The target was the sulfur carrier protein TusA from Gammaproteobacteria: MRGNLAAESGKFAGDDLRQLPENSPMKSEHTLDARGLLCPEPVMMLHAAVRKVAPGEVLQMLATDPSTQRDVPKFCQFLGYELVDHREEESEFVYWIRKAEA

The starting binder was a nanobody of 123 residues: EVQLVESGGGVVQPGGSLRLSCAASGFTVNTFSMYWYRQAAGIERELIASIFSDGGTEYVDSVKGRFTISRDNSENTMYLQMNSLRAEDTGLYYCTALDDSNWRHITPDNLYWGQGTLVTVSS

The two are predicted to dock like this:
């Protein structure tokens, strides 16, 4: 029996773990646009943004600084948050971060 | 118009104390997240202390237990109390503010910087 993640349905057999219950990239009501900013500003803004996110909800973060590829995963590890997915397209990075449950 | 004006920098001996102020206008200090950065010569800016719009605080390890960030709504001012100062603390100190009041959509246009105040720790 599937839990809250419908991504295990037959549409995406076990070799594609990016599919989520909505049949789309993670839906988020919270967007942090940090494009054009350089270290340490993207992560500084991320610290503020996640405080507004409810436990279990997802924040979408946009960035252009390559240092975020190192810094965002470290941020998530340090706080126990889940980096649900991330993408790089033409020098832009997108991160989907789920805030830990209370 | 959002403005941030730092003051209180100066020359102090190692082990001494200094209190920096960041006077804000154009917003109420407890409605935005606010920060102190420092920049030593030849180094990128370093975020050292944060006070978030909900009142929470964070510090980098190198200043924990020595520095305290705070704000006073009646004076619309953020402070950084710096104790047990070391030579490594020398640098230009900036305050910043992030307008995170529209928390569903935060962008770079929501970030504001002051001009900086110089702290020199020397014997």
């Amino acid at each position: 029996m599937r839990g809250n993640l419908a991504a295990e349905s037959g549409k995406f057999a076990g070799d594609d773990l990016r599919q989520l219950p909505e049949n789309s990239p993670m839906k988020s009501e919270h967007t942090l646009d940090a494009r054009g900013l350089l270290c340490p500003e993207p992560v500084m803004m991320l610290h503020a943004a996640v405080r507004k996110v409810a436990p279990g909800e997802v924040l979408q973060m946009l960035a252009t600084d390559p240092s975020t590829q190192r810094d965002v995963p470290k941020f998530c590890q340090f706080l126990g948050y889940e980096l649900v997915d991330h993408r790089e397209e033409e020098s832009e990075f997108v991160y989907w971060i789920r805030k830990a449950e209370a | 118009e959002v403005q941030l004006v730092e003051s209180g920098g100066g020359v102090v001996q190692p082990g001494g104390s200094l209190r920096l102020s960041c006077a804000a206008s154009g917003f109420t200090v407890n409605t935005f997240s606010m920060y102190w950065y420092r920049q030593a010569a030849g180094i990128e800016r370093e975020l050292i202390a944060s006070i978030f719009s909900d009142g929470g605080t964070e510090y980098v390890d190198s200043v924990k237990g020595r520095f305290t960030i705070s704000r006073d709504n009646s004076e619309n001012t953020m402070y950084l109390q710096m104790n047990s100062l070391r030579a490594e603390d020398t640098g230009l100190y900036y305050c910043t503010a992030l307008d995170d009041s529209n928390w569903r959509h935060i962008t770079p246009d929501n970030l504001y910087w002051g001009q900086g105040t110089l702290v020199t720790v020397s014997s």

The site on TusA combined a strand, H30 to D33, with a helix presenting M44, M45, H47, A48, A49 and the positively charged R51 and K52. The nanobody's CDR3 paired with the strand through backbone hydrogen bonds, its CDR2 faced the charged end of the helix, and its Y35, Y37, L47 and L111 gathered around target M44. Numbering is sequential along each chain and follows no antibody scheme. All structures and binding effects described here were computed rather than measured. Each mutant was compared with its parent sequence, the best design up to that point.

The F to P substitution at position 52, in CDR2, reduced predicted affinity for the target. The phenylalanine had rested against target H47, A48 and R51. The mutant could not be placed reliably on TusA, so losing that aromatic surface and constraining the loop were only plausible causes.

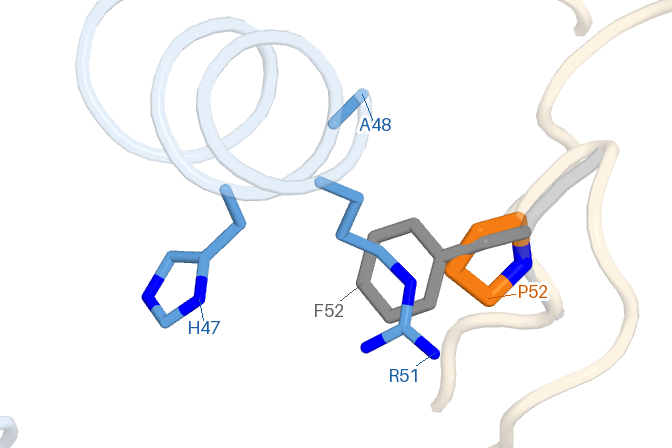
F to P at position 52, overlaid on the parent's pose, with the old side chain gray, the new one orange, and target H47, A48 and R51 blue. In every panel, a dashed line is a polar contact in that particular model; only those that persist from model to model count as bonds in the text.

Following I to V at position 106, in CDR3, the binder was predicted to bind less tightly. The isoleucine had nestled against target L32 and A49 while its backbone paired with target T31 and D33. No dependable model of the mutant complex emerged, but valine, one carbon smaller, may have underfilled the space.

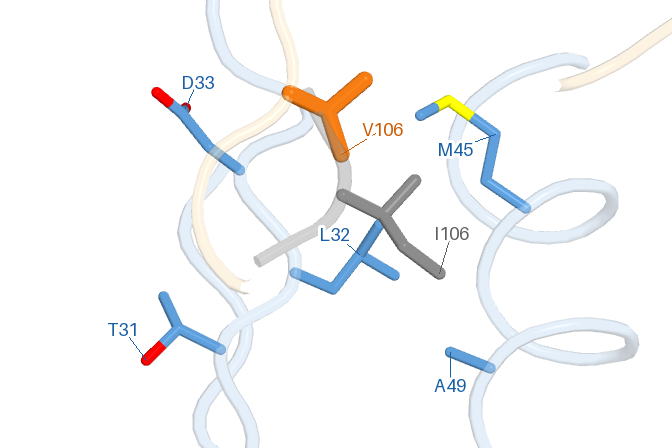
I to V at position 106, overlaid on the parent's pose near target L32 and A49.

Swapping in H to Y at position 105 and T to S at position 107 gave a stronger predicted binder. Where histidine had only grazed target T31, tyrosine lay against target L20, T31 and D33 and hydrogen-bonded to D33. Serine kept little of threonine's contact with target D33. The tyrosine seemed the likelier contributor, although this pair did not separate the two. Both entered the parent sequence.

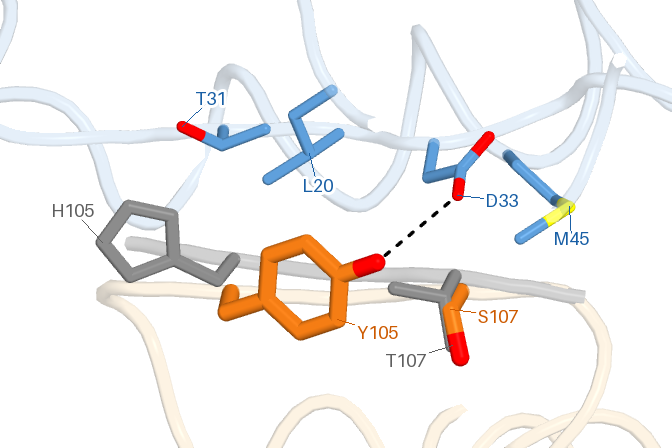
H to Y at position 105 and T to S at position 107, with target L20, T31, D33 and M45.

Once S to P at position 33 was in the sequence, predicted affinity was lower. This CDR1 proline sat closer against target A48 than serine had, and binder D100 gained a salt bridge to target K52. However, binder S53 lost its hydrogen bond to that lysine and binder P108 drew away from target D33, which may have outweighed the gains.

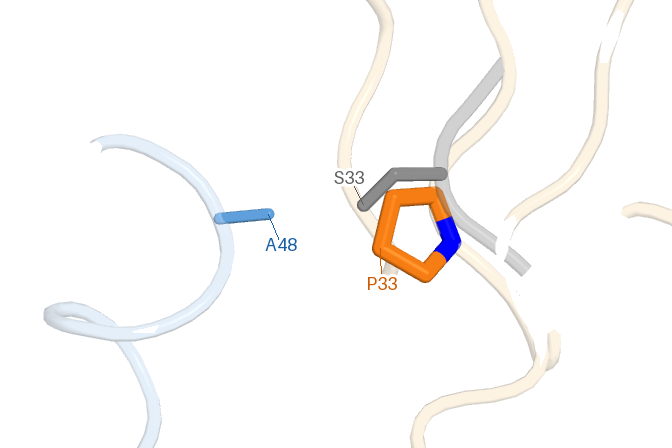
S to P at position 33, beside target A48.

The Y to Q substitution at position 105 reduced modelled affinity. Glutamine met target G14 but gave up the tyrosine's contacts with target L20, T31 and D33, including the hydrogen bond. A flexible polar side chain apparently covered the strand less well.

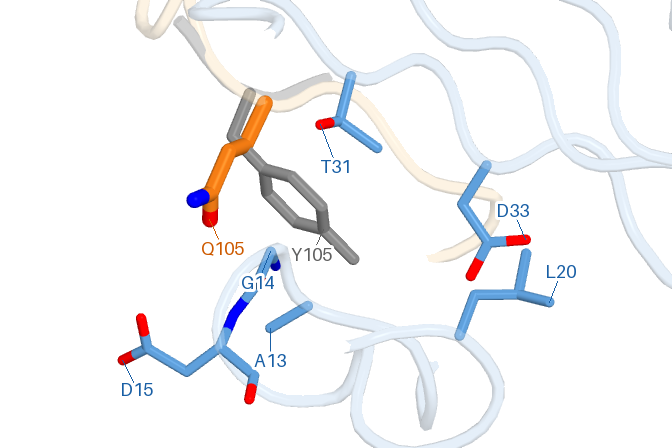
Y to Q at position 105, with target G14, L20, T31 and D33.

Following D to K at position 54, in CDR2, the binder was expected to bind less tightly. The aspartate's salt bridge to target R51 disappeared, and the lysine lay against target K52. Binder G55 and E58 picked up polar contacts with target R51, but these apparently did not offset placing a positive charge beside a positive patch.

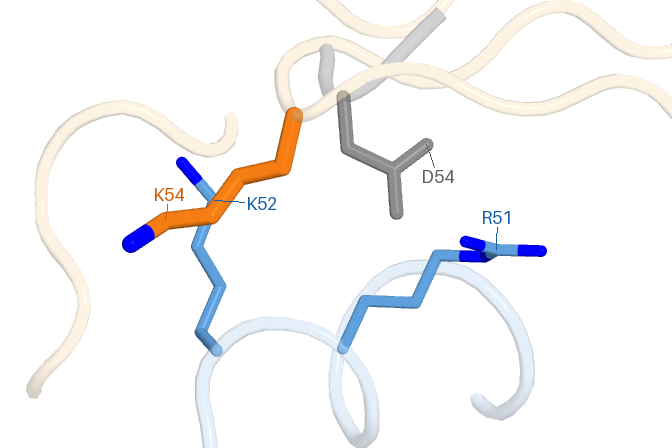
D to K at position 54, with target R51 and K52.

Swapping in R to S at position 104 and Y to G at position 105 left a weaker predicted binder. Position 104 lost its backbone hydrogen bond to target T31, the tyrosine's contacts vanished, and both new residues merely brushed that threonine. Either substitution could have loosened the strand pairing.

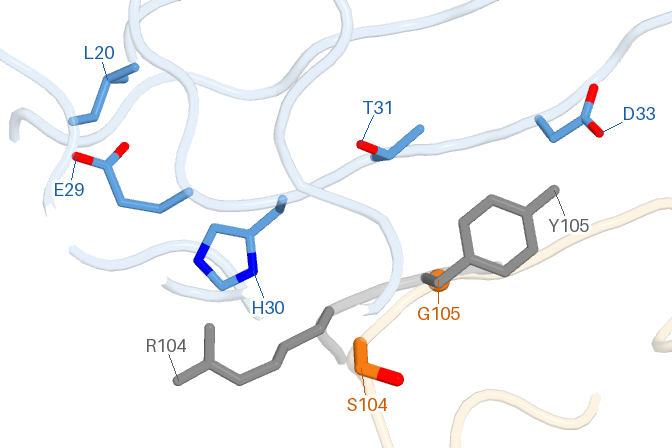
R to S at position 104 and Y to G at position 105, with target L20, T31 and D33.

With I to F at position 106 in place, computed affinity was far lower. Phenylalanine still touched target L32 and A49 and also reached target M45, but the backbone hydrogen bonds to target T31 and D33 were gone. The ring was probably a poor fit between strand and helix.

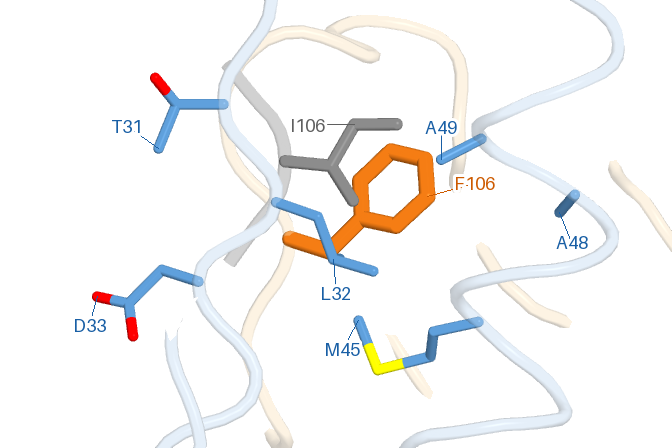
I to F at position 106, with target T31, L32, D33, M45 and A49.

The substitutions Y to L at position 35 and D to Y at position 100 together sharply reduced predicted affinity. Binder Y35 had leaned on target M44, and binder D100 had met target K52 through packing and a backbone hydrogen bond. With the mutant's placement uncertain, the loss could not be assigned to either change.

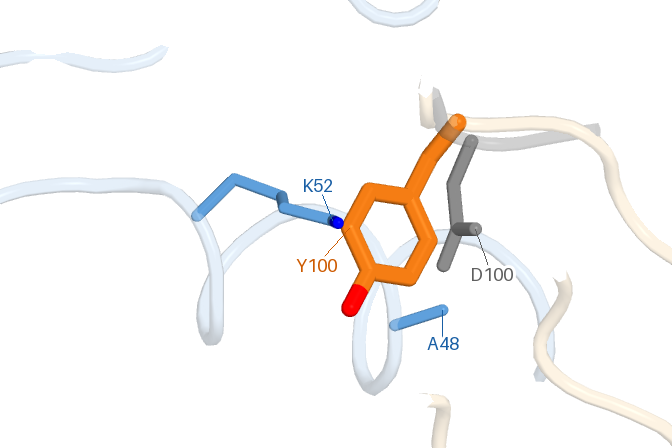
D to Y at position 100, overlaid on the parent's pose near target A48 and K52.

Following F to Y at position 52, the binder was predicted to bind more tightly. Tyrosine covered target H47, A48 and R51 just as phenylalanine had, so the contacts did not explain the gain, though a hydroxyl may suit these partly polar surroundings. The parent sequence took on Y52.

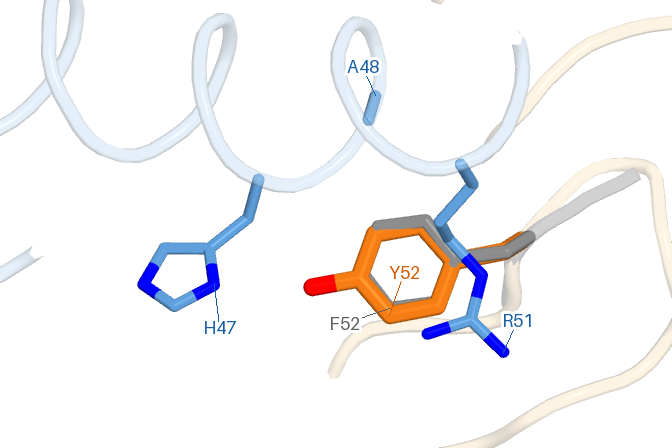
F to Y at position 52, with target H47, A48 and R51.

Swapping I to F at position 106 into this new parent gave a much weaker predicted binder. This time both the backbone pairing with target T31 and D33 and the packing against target L32 and A49 survived. Broken hydrogen bonds therefore could not explain both phenylalanine results, and side-chain shape was the likelier common cause.

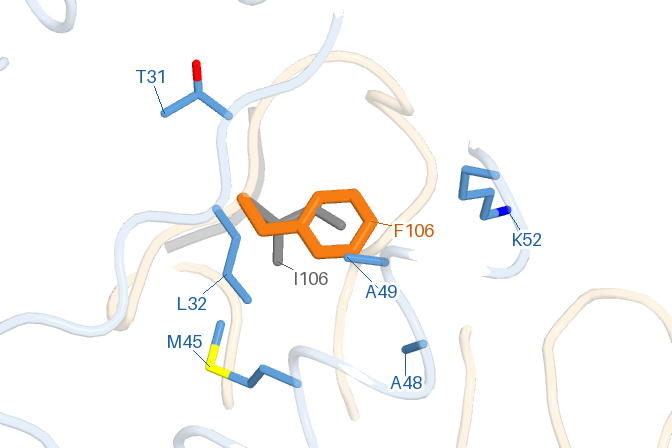
I to F at position 106, with target T31, L32 and A49.

Once Y to Q at position 105 was made in the Y52 parent, predicted affinity was far lower. Glutamine only skimmed target T31, whereas tyrosine had covered target T31 and D33 and hydrogen-bonded to the latter. This again suggested that the strand needed side-chain cover.

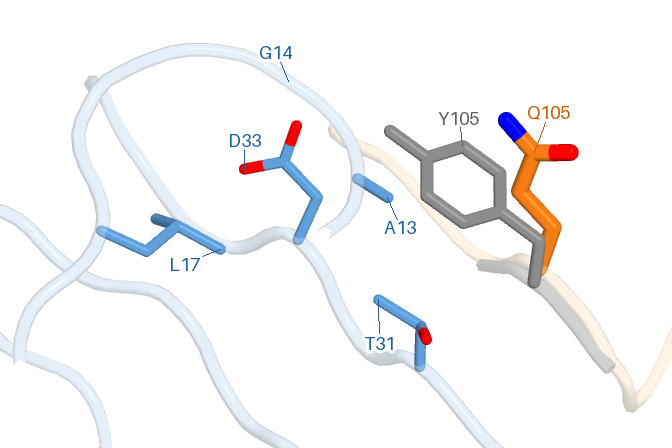
Y to Q at position 105, with target L17, T31 and D33.

The Y to L substitution at position 105 was roughly neutral for predicted affinity. Leucine stayed against target T31 but lost the contact and hydrogen bond with target D33. Hydrophobic bulk over the threonine thus seemed to matter more than that bond. The parent sequence kept Y105.

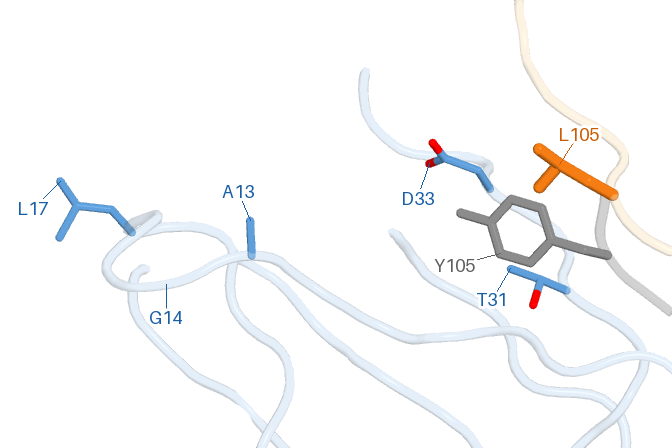
Y to L at position 105, with target L17, T31 and D33.

Following W to P at position 103, in CDR3, the binder was modelled as binding more tightly. Proline gave up tryptophan's packing against target H30 but retained the backbone hydrogen bond to it and the contact with target K52. Binder D100 exchanged packing against that lysine for a salt bridge. The charge pair, or a stiffer loop, may have supplied the gain, and P103 was carried forward.

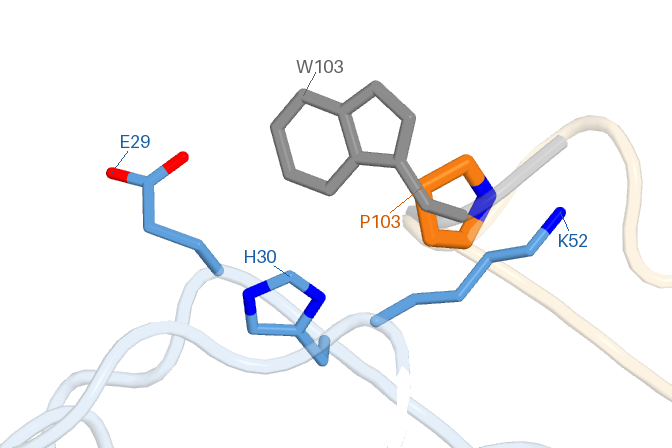
W to P at position 103, with target E29, H30 and K52.

Swapping in S to R at position 53 left a far weaker predicted binder. Serine had hydrogen-bonded to target K52, whereas arginine brought a like charge close to it, making repulsion the probable cause. Salt bridges that the parent now made, from binder D100 to target K52 and from binder R104 to target E29, were also lost.

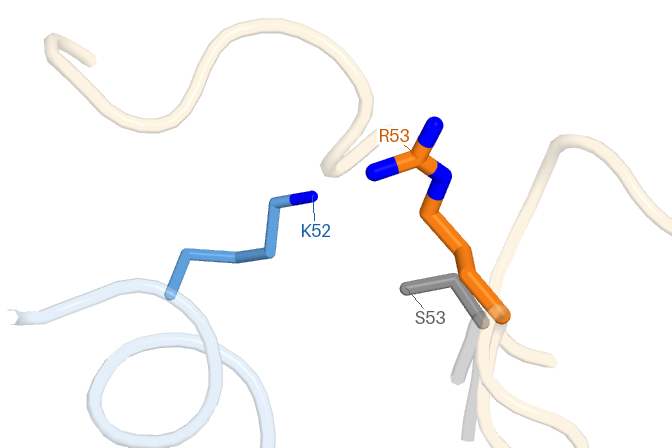
S to R at position 53, beside target K52.

Once D to S at position 54 and D to N at position 100 were in the sequence, computed affinity was much lower. The aspartates had formed salt bridges with target R51 and K52, respectively. The mutant yielded no trustworthy bound structure, but neutralizing both plausibly removed much of the attraction to the helix.

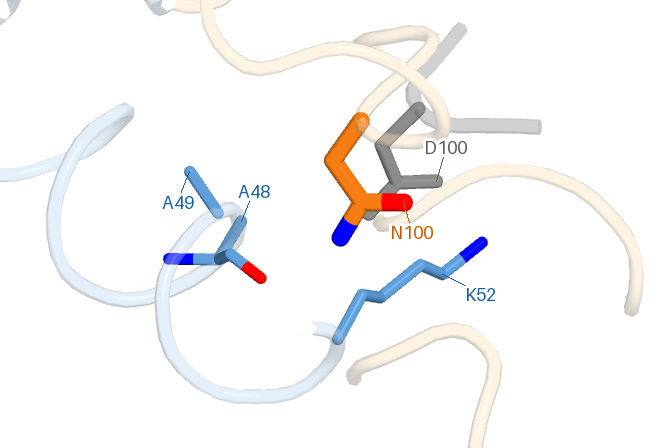
D to N at position 100, overlaid on the parent's pose near target A48, A49 and K52.

The substitutions Y to N at position 52 and P to I at position 103 greatly reduced predicted affinity. Asparagine still reached target R51 but no longer H47 or A48. Isoleucine kept proline's contacts and added packing against target H30, while binder R104 lost its salt bridge to target E29. The missing ring was a likely cause, though removing the proline may also have contributed.

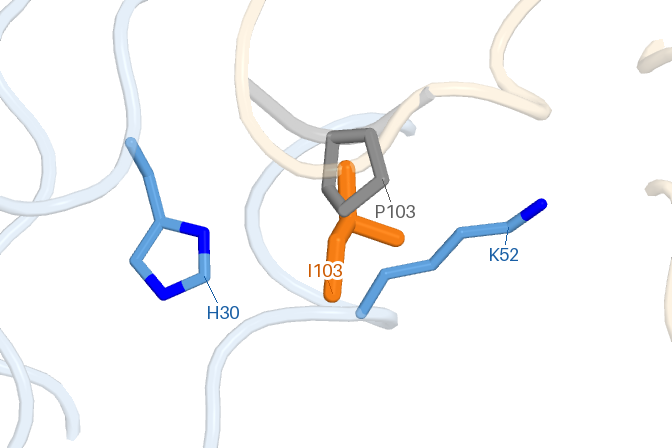
P to I at position 103, with target H30 and K52.

Following S to E at position 53 and S to A at position 107, the binder was predicted to bind about as tightly as the parent sequence. Glutamate replaced serine's hydrogen bond to target K52 with packing and a salt bridge, but binder Y52 lost contact with target H47, perhaps cancelling the benefit. At position 107, alanine made the same glancing contact with target D33 and M45 as serine. Neither substitution was kept.

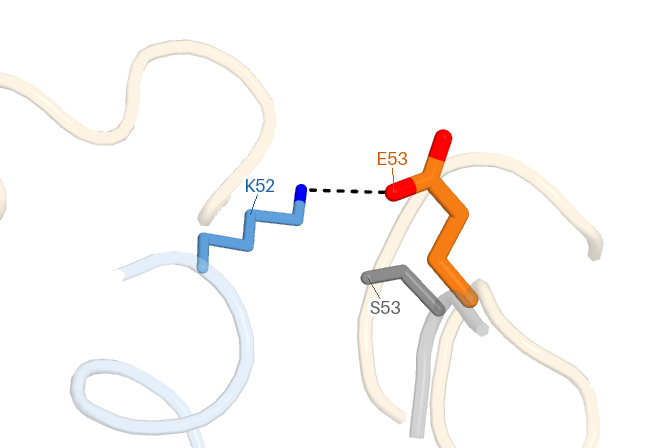
S to E at position 53, beside target K52.

The best design overall carried F to Y at position 52, W to P at position 103, H to Y at position 105 and T to S at position 107. Its interface was modelled with confidence, and its predicted binding was far better than that of the starting nanobody.

Its sequence was: EVQLVESGGGVVQPGGSLRLSCAASGFTVNTFSMYWYRQAAGIERELIASIYSDGGTEYVDSVKGRFTISRDNSENTMYLQMNSLRAEDTGLYYCTALDDSNPRYISPDNLYWGQGTLVTVSS

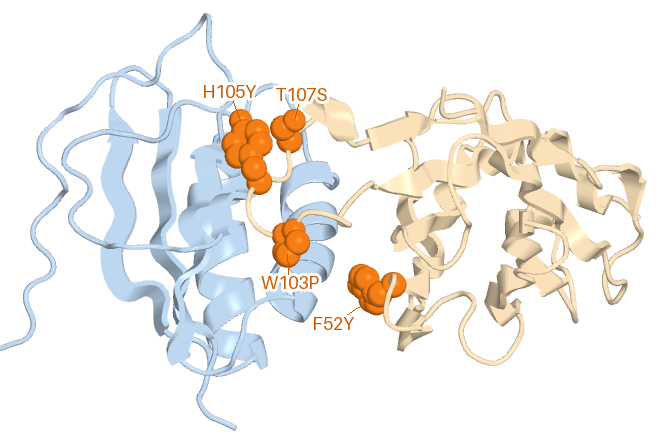
The whole final complex, with TusA pale blue, the nanobody pale orange, and the side chains that differ from the start as orange spheres.

Along the TusA strand, the predictions favored a CDR3 that paired backbone to backbone, with isoleucine at binder position 106 fitted against target L32 and A49. Both smaller valine and larger phenylalanine fared worse there. Binder position 105 called for a sizeable, largely hydrophobic side chain over target T31, such as tyrosine or leucine, rather than glutamine. Proline was preferred to tryptophan at position 103, and small residues sufficed at position 107.

Along the helix, the predictions favored an aromatic ring at binder position 52, ideally tyrosine, and acidic residues at positions 54 and 100 facing target R51 and K52, although position 100 was never changed alone. Position 53 suited a partner for target K52, such as serine or possibly glutamate. Binder Y35, L47, L98 and L111 supplied hydrophobic cover for target M44 and M45, but their individual contributions went untested. The choices to avoid were positive charge at binder positions 53 and 54, proline at positions 33 and 52, and a change of size at position 106.